User: The target is the iron-only hydrogenase system regulator from Eubacteriales.

Target sequence: MENSVGGVVIVVENREKLAPRVNAILTEYGDLIVGRVGLPYREKNKYVITIVVDGDPDQVGAMVAKLEALGEIQVKVALSGMCNN

Starting antibody Fv, numbered sequentially along each chain, heavy (HC) and light (LC): VH: EVQLVQSGAEVKKPGASVKVSCKASGYSSNIRFPHWVRQAPGQGLEWIGGINRVYDLTKYRQKFQGRVTMTADTSTSTVYMELSSLRSEDTAVYYCARARVTGSDSEGRHLLSVWGQGTLVTVSS VL: DVQVTQSPSSLSASVGDRVTITCRSSQSLVDSEGYNLLSWYLHKPGKAPQLLIYEASMRASGVPDRFSGSGSGTDFTLTISSLQPEDFATYYCMQPGYGPYTFGQGTKVEIK

This is the structural model for those sequences.
Amino acid sequence: MENSVGGVVIVVENREKLAPRVNAILTEYGDLIVGRVGLPYREKNKYVITIVVDGDPDQVGAMVAKLEALGEIQVKVALSGMCNN
Amino acid sequence: EVQLVQSGAEVKKPGASVKVSCKASGYSSNIRFPHWVRQAPGQGLEWIGGINRVYDLTKYRQKFQGRVTMTADTSTSTVYMELSSLRSEDTAVYYCARARVTGSDSEGRHLLSVWGQGTLVTVSS
Amino acid sequence: DVQVTQSPSSLSASVGDRVTITCRSSQSLVDSEGYNLLSWYLHKPGKAPQLLIYEASMRASGVPDRFSGSGSGTDFTLTISSLQPEDFATYYCMQPGYGPYTFGQGTKVEIK
């Protein structure tokens, strides 16, 4: 079995600066994403996105690497059959 | 890169049914969110309905309710739209589209990112 | 149902012109993340429709930068900064997912 199902949590420290770039990456990898909930949590000055993914773990890894490369972003991944320390 | 290839043109008489197929090929051929849209001659685009295969939900525009059935066959990467009780005003080009989630609604906010080439259905006596 | 209404229904323009098309929604299209969920599509006779703009202002992959989208809430605009011969088409706005998906009636752009 090549595909995994799971979740990715993305915490963006500077929504105003980074949200368009984050959304462009999520759109690039849109075939992986089967659900999305996002919250601009203004009280804490955070932008939190939770996505449900179903796809190639290597593609999920590539998306995560691009997100982390933006800086000021934390990403946590939990895929079926995997644990994200 | 996903491509959507639709079945060929059809000529039908009023009262008949038509079933249009849409086959996905390429890197990711799983169609989780197929949609169907048509354009009648001289008219704009009209959404017919779609399937959310993650939630096993199918929605149709009200005017088609009772005449349209949309199905998917995972084993062949093919989705279908069947329209029954055809009328002359059902003459149109029918498009399938593969959608992606857009925005913060896991249940159905989609953008129609990849489209098939279209299938002309002509209904005439 | 949420309706989206385009203006104008058609226009004629020369290569190099700046073209503006508007779309008005009967309800706000802002989602819980603060994005405006309005898409623009291009459709040429005999071709499949093509996604141009999503979330009001984001260009889809491969779309030239002369295409831009703007607007928020209920009022949206597609701009072509310098019209090219290949831009002859009908343009549609679409709202996704507040009830049935609905397209605007289309704006036909004709090259003089």

Model: All structures and outcomes here are computed predictions, untested by experiment.

User: In your view, is HC Ser104Tyr with LC Tyr35Lys a gain or a loss for binding?

Model: A large predicted loss. In the starting design, HC Ser104 in CDR-H3 hydrogen-bonds to the backbone of target Gly38, while LC Tyr35 in CDR-L1 rests against target Asn23 and bonds to target Tyr47. The variant cannot be placed reliably, so its contacts are unknown. The start remains the running best.

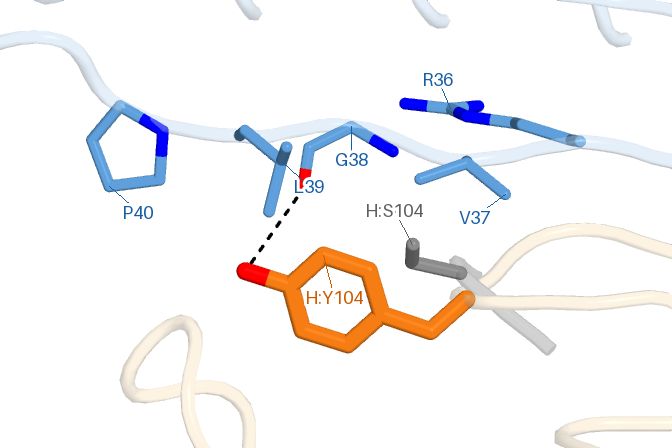
HC Ser104Tyr near target Arg36, Val37 and Gly38, with the old side chain gray, the new one orange and target residues blue. Only one of the repeated predictions is pictured each time, with dashes for its possible hydrogen bonds; the text counts only contacts that most of the models share.

User: Quick check on HC Gly103Trp with LC Tyr35Val: gain, loss, or wash?

Model: A large predicted loss, again without a dependable pose. HC Gly103 only grazes target Arg36. Tryptophan may crowd or constrain CDR-H3, and valine cannot supply the hydrogen bond of LC Tyr35, but either explanation is inference.

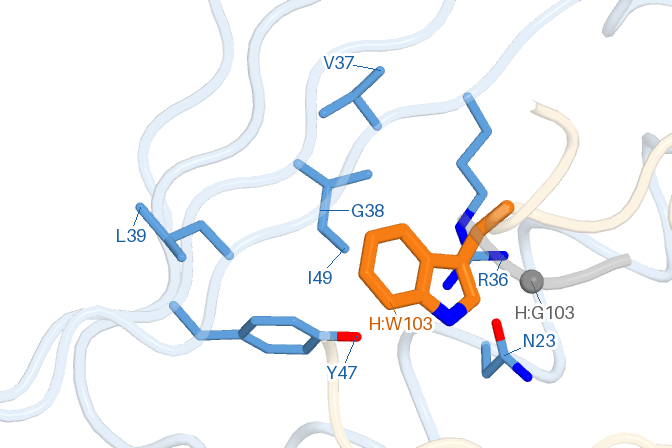
HC Gly103Trp, overlaid on the earlier pose, near target Arg36, Gly38 and Tyr47.

User: Estimate whether HC Arg100Tyr with LC Tyr35Asp improves, impairs, or maintains binding.

Model: It is predicted to improve binding greatly and becomes the running best. LC Asp35 trades aromatic packing for salt bridges to target Arg15 and Arg36 and a hydrogen bond to target Asn23. An acid plausibly suits this basic patch. In CDR-H3, HC Tyr100 lies against target Gly30 and Asp31, giving up arginine's salt bridge to Asp31 and its bond to the target's Thr27 backbone. Neither edit can be credited alone.

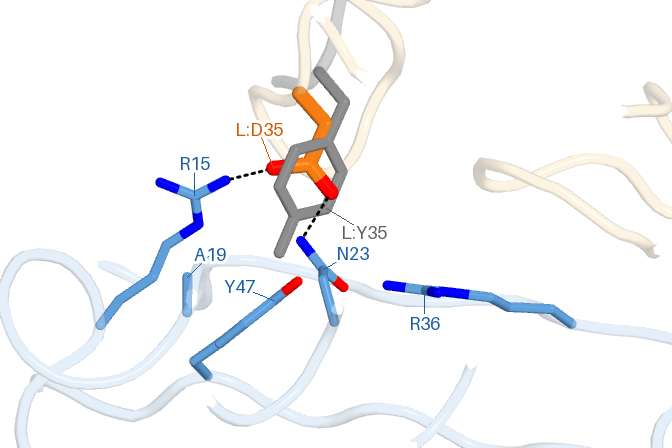
LC Tyr35Asp near target Arg15, Asn23 and Arg36.

User: Is the variant with HC Ser28His and LC Gly34Tyr a stronger binder than the running best?

Model: No, it is modelled as much weaker. HC His28 in CDR-H1 loses serine's contact with target Asp31. LC Gly34 only brushes target Arg15, whereas the tyrosine makes a backbone hydrogen bond with it and reaches target Pro40 and Arg42. However, target Arg36 loses its backbone bond with HC Asp105 and its salt bridge with LC Asp35.

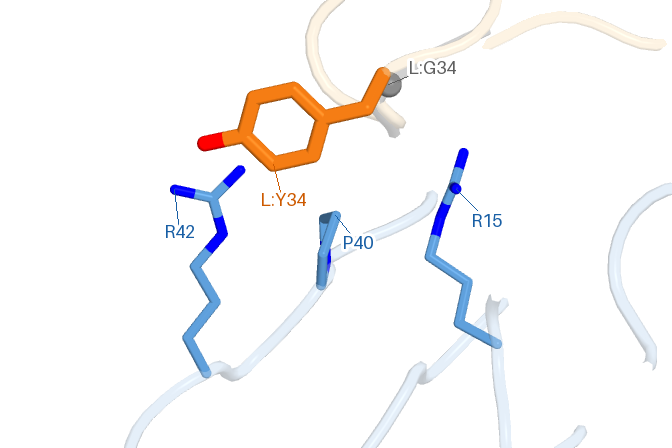
LC Gly34Tyr near target Arg15, Pro40 and Arg42.

User: Would you call HC Ser104Tyr with LC Tyr54Leu a gain or a loss?

Model: A large computed loss. HC Tyr104 leans on target Val37 instead of bonding to target Gly38, while framework residue LC Leu54 still meets target Thr27. HC Thr102 gains a backbone bond with target Arg36, but HC Asp105 and LC Asp35 lose their links to it. The bulky ring may displace CDR-H3.

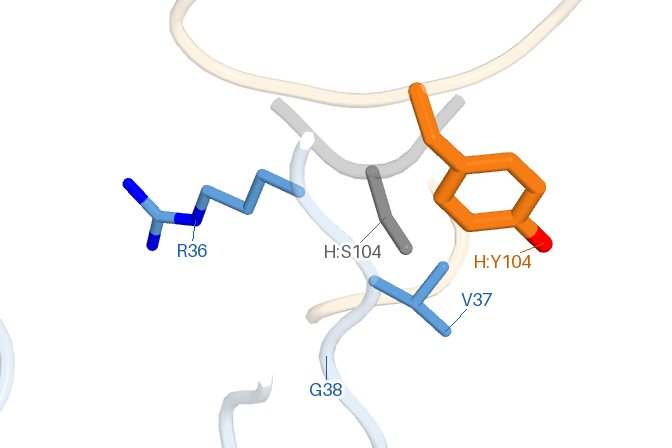
HC Ser104Tyr near target Arg36, Val37 and Gly38.

User: HC Ser28Lys with HC Gly103Tyr: gain, loss, or wash?

Model: A predicted loss. HC Lys28 gives up the contact with target Asp31, and HC Tyr103, like glycine, hardly reaches target Arg36. HC Thr102 picks up target Thr27 and Arg36, while LC Asp35 loses its bridge to the latter. Neither larger side chain appears to find a useful partner.

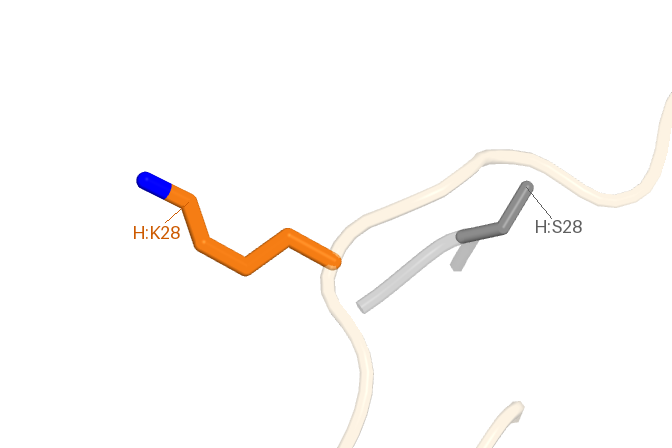
HC Ser28Lys, with the old binder overlaid on the new pose and no target residue near enough to draw.

User: Does LC Ser32Tyr with LC Glu33Met improve, impair, or maintain binding?

Model: It is expected to impair it. In CDR-L1, LC Tyr32 sits more closely against target Gly38 and Pro40 than serine does. LC Met33 also packs there, but forfeits glutamate's salt bridge to target Arg36 and hydrogen bonds to target Gly38 and Tyr47. HC Ser104 loses its bond too. Added packing seems a poor substitute for this polar network.

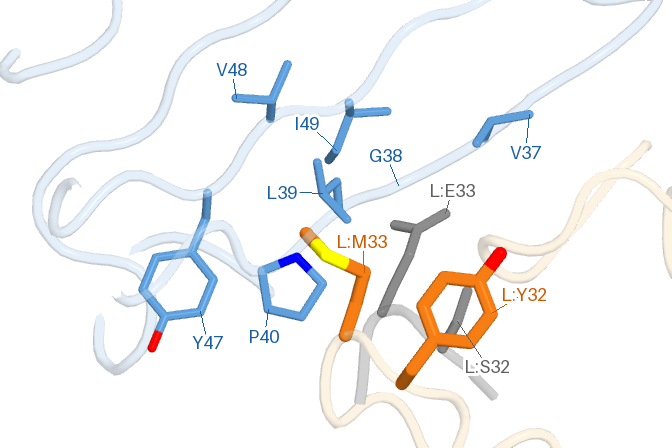
LC Glu33Met and LC Ser32Tyr near target Gly38, Pro40 and Tyr47.

User: Does HC Arg32Gly with HC Arg98Glu bind more strongly than the running best?

Model: No, predicted binding is far weaker, with no reliable pose. In the running best, HC Arg32 in CDR-H1 forms a salt bridge with target Asp54, and HC Arg98 in CDR-H3 forms one with target Asp31. Removing both positive charges and adding an acid probably clashes with this acidic patch.

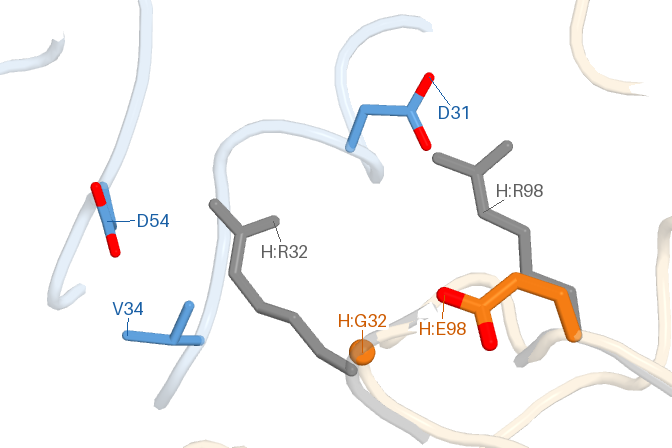
HC Arg32Gly and HC Arg98Glu, overlaid on the earlier pose, near target Asp31, Val34 and Asp54.

User: Do you see HC Val54Gly with LC Asp35Thr as a gain or a loss?

Model: A loss, as modelled. Glycine removes most of the CDR-H2 valine's contact with target Val34. Neutral LC Thr35 only skims target Arg15 and Asn23, without aspartate's salt bridges or hydrogen bond. Either edit could be responsible.

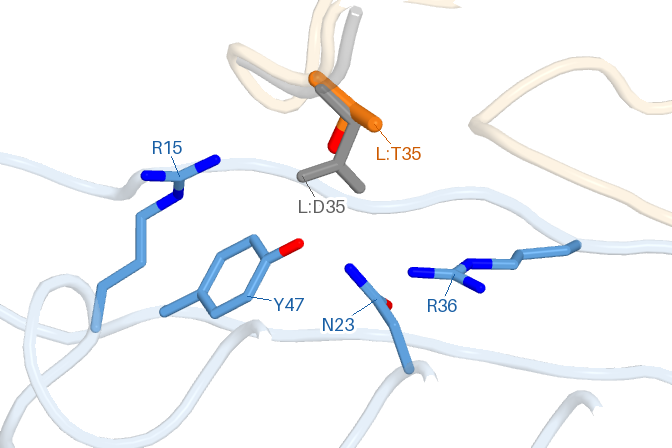
LC Asp35Thr near target Arg15, Asn23 and Arg36.

User: Quick check on HC Val101Ile with LC Met58Leu: gain, loss, or wash?

Model: A predicted gain, and both edits carry forward. HC Ile101 covers target Ile33, Val34 and Gly35, as valine does, and LC Leu58 in CDR-L2 stays against target Pro20. A snugger hydrophobic fit is possible, but the contacts do not explain the gain. HC Asp105 and LC Asp35 even lose their links to target Arg36, suggesting those are dispensable.

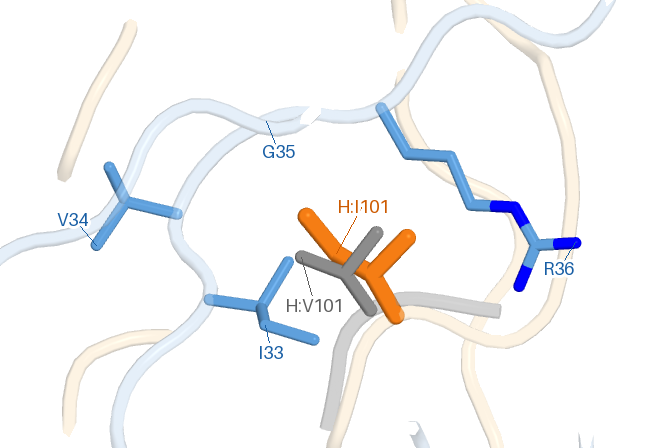
HC Val101Ile near target Ile33, Val34 and Gly35.

User: Estimate whether HC Thr102Gln with LC Glu55Gln improves, impairs, or maintains binding.

Model: It improves predicted binding and becomes the running best. HC Gln102 makes a backbone hydrogen bond with target Arg36, where threonine has no lasting contact. LC Gln55 in CDR-L2 keeps glutamate's bond to target Asn23 without the charge, and HC Tyr100 gains a bond to target Asp31. The added bonds may account for the improvement.

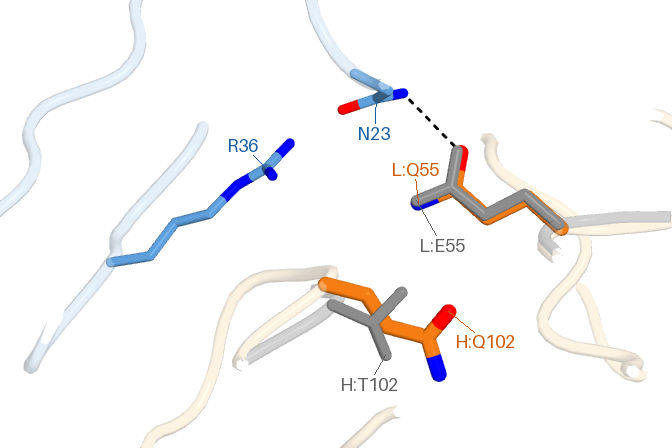
LC Glu55Gln and HC Thr102Gln near target Asn23 and Arg36.

User: Is the variant with LC Gly34Val and LC Tyr54Ile stronger than the running best?

Model: No, it is computed to be much weaker. LC Val34 adds only glancing contacts, and LC Ile54 still touches target Thr27, but LC Asp35 and LC Gln55 both lose their hydrogen bonds to target Asn23. The branched side chains may shift these neighbours.

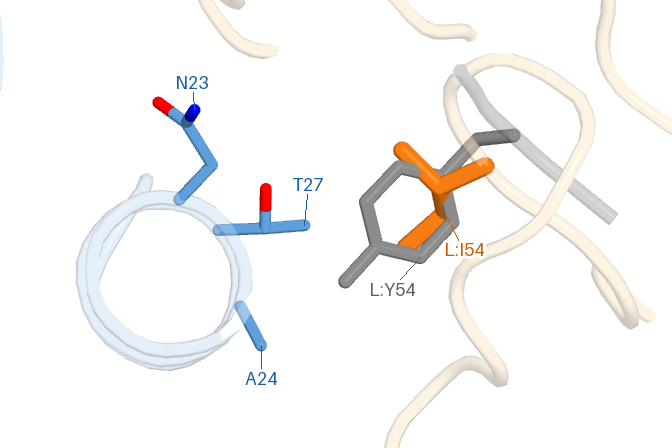
LC Tyr54Ile near target Asn23, Ala24 and Thr27.

User: Is HC Arg32Phe with HC Ser104Gly a gain or a loss, in your view?

Model: A large predicted loss. HC Phe32 rests on target Val34 and Asp54 but lacks arginine's salt bridge and its bonds to the backbone of target Asp31 and Asp54. HC Gly104 drops the bond to target Gly38. Both edits remove polar anchors, which probably explains the result.

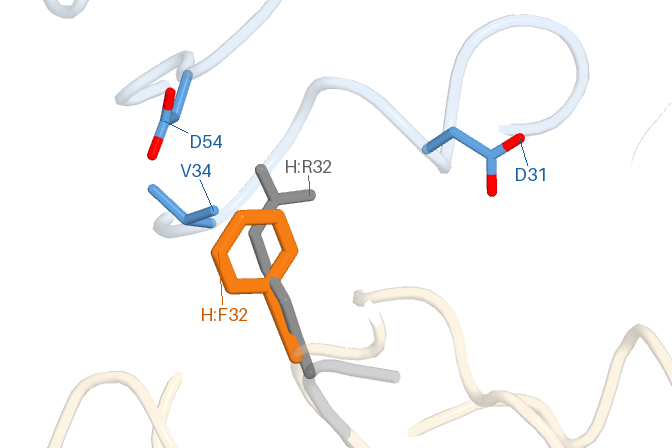
HC Arg32Phe near target Asp31, Val34 and Asp54.

User: HC Ser104Leu with LC Leu58Asp: gain, loss, or wash?

Model: A large modelled loss. HC Leu104 exchanges the bond to target Gly38 for contact with target Val37, and LC Asp58 largely leaves target Pro20. A short, charged side chain likely suits that nonpolar ring poorly.

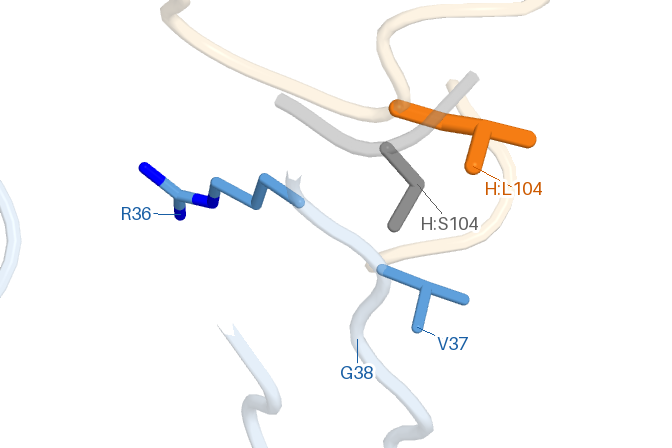
HC Ser104Leu near target Arg36, Val37 and Gly38.

User: Does HC Tyr100Arg with HC Ser104Phe improve, impair, or maintain binding?

Model: It is predicted to impair it greatly. HC Arg100 replaces tyrosine's hydrogen bond to target Asp31 with a salt bridge and regains the bond to target Thr27. HC Phe104 meets target Val37 instead of bonding to target Gly38, and LC Glu33 loses its packing against target Tyr47. The pairing leaves arginine's own effect unresolved.

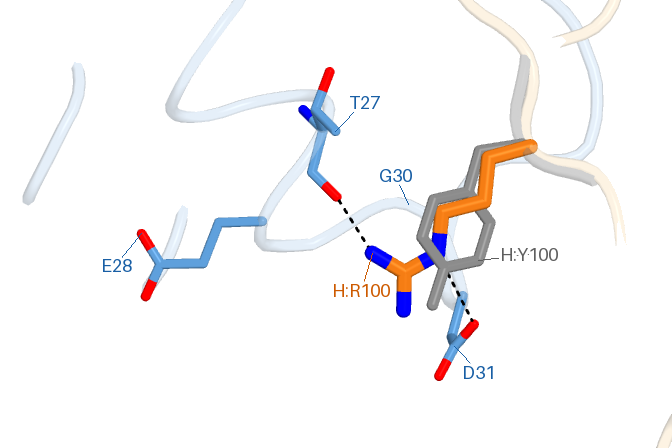
HC Tyr100Arg near target Thr27, Gly30 and Asp31.

User: Which design is best overall?

Model: The variant carrying HC Arg100Tyr, Val101Ile and Thr102Gln with LC Tyr35Asp, Glu55Gln and Met58Leu. Its interface is confidently modelled, and its predicted binding far exceeds the start's.

Its sequence: VH: EVQLVQSGAEVKKPGASVKVSCKASGYSSNIRFPHWVRQAPGQGLEWIGGINRVYDLTKYRQKFQGRVTMTADTSTSTVYMELSSLRSEDTAVYYCARAYIQGSDSEGRHLLSVWGQGTLVTVSS VL: DVQVTQSPSSLSASVGDRVTITCRSSQSLVDSEGDNLLSWYLHKPGKAPQLLIYQASLRASGVPDRFSGSGSGTDFTLTISSLQPEDFATYYCMQPGYGPYTFGQGTKVEIK

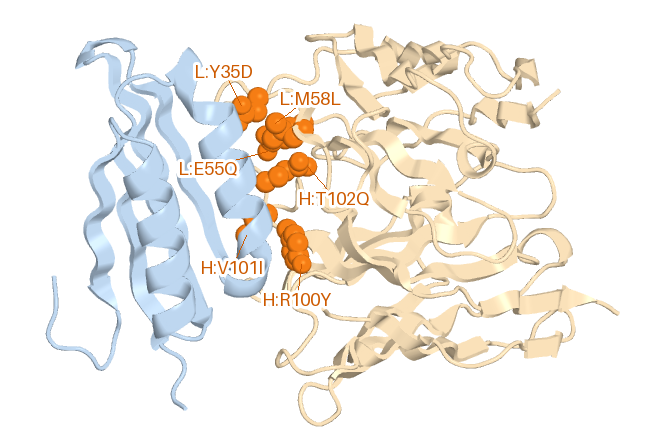
The final complex, with the target pale blue, the binder pale orange and side chains that differ from the start as orange spheres.

User: What does this target want from a binder?

Model: The predictions favor matched charges: arginines at HC 32 and 98 facing target Asp54 and Asp31, and acids at LC 33 and 35 facing target Arg36 and Arg15. They favor hydrophobic HC Phe33, Val54 and Ile101 around target Val34, LC Leu58 on target Pro20, and tyrosines at HC 100 and LC 54 by target Asp31 and Thr27. HC Gln102, HC Ser104 and LC Gln55 supply hydrogen bonds to target Arg36, Gly38 and Asn23, respectively.

Because the edits come in pairs, single-position preferences remain inferences. Still, every variant replacing HC Ser104 fares far worse. The predictions also disfavor enlarging HC Ser28, HC Gly103 or LC Gly34, making LC Tyr54 aliphatic, and trading the charges of HC Arg32 or LC Glu33 for hydrophobic bulk.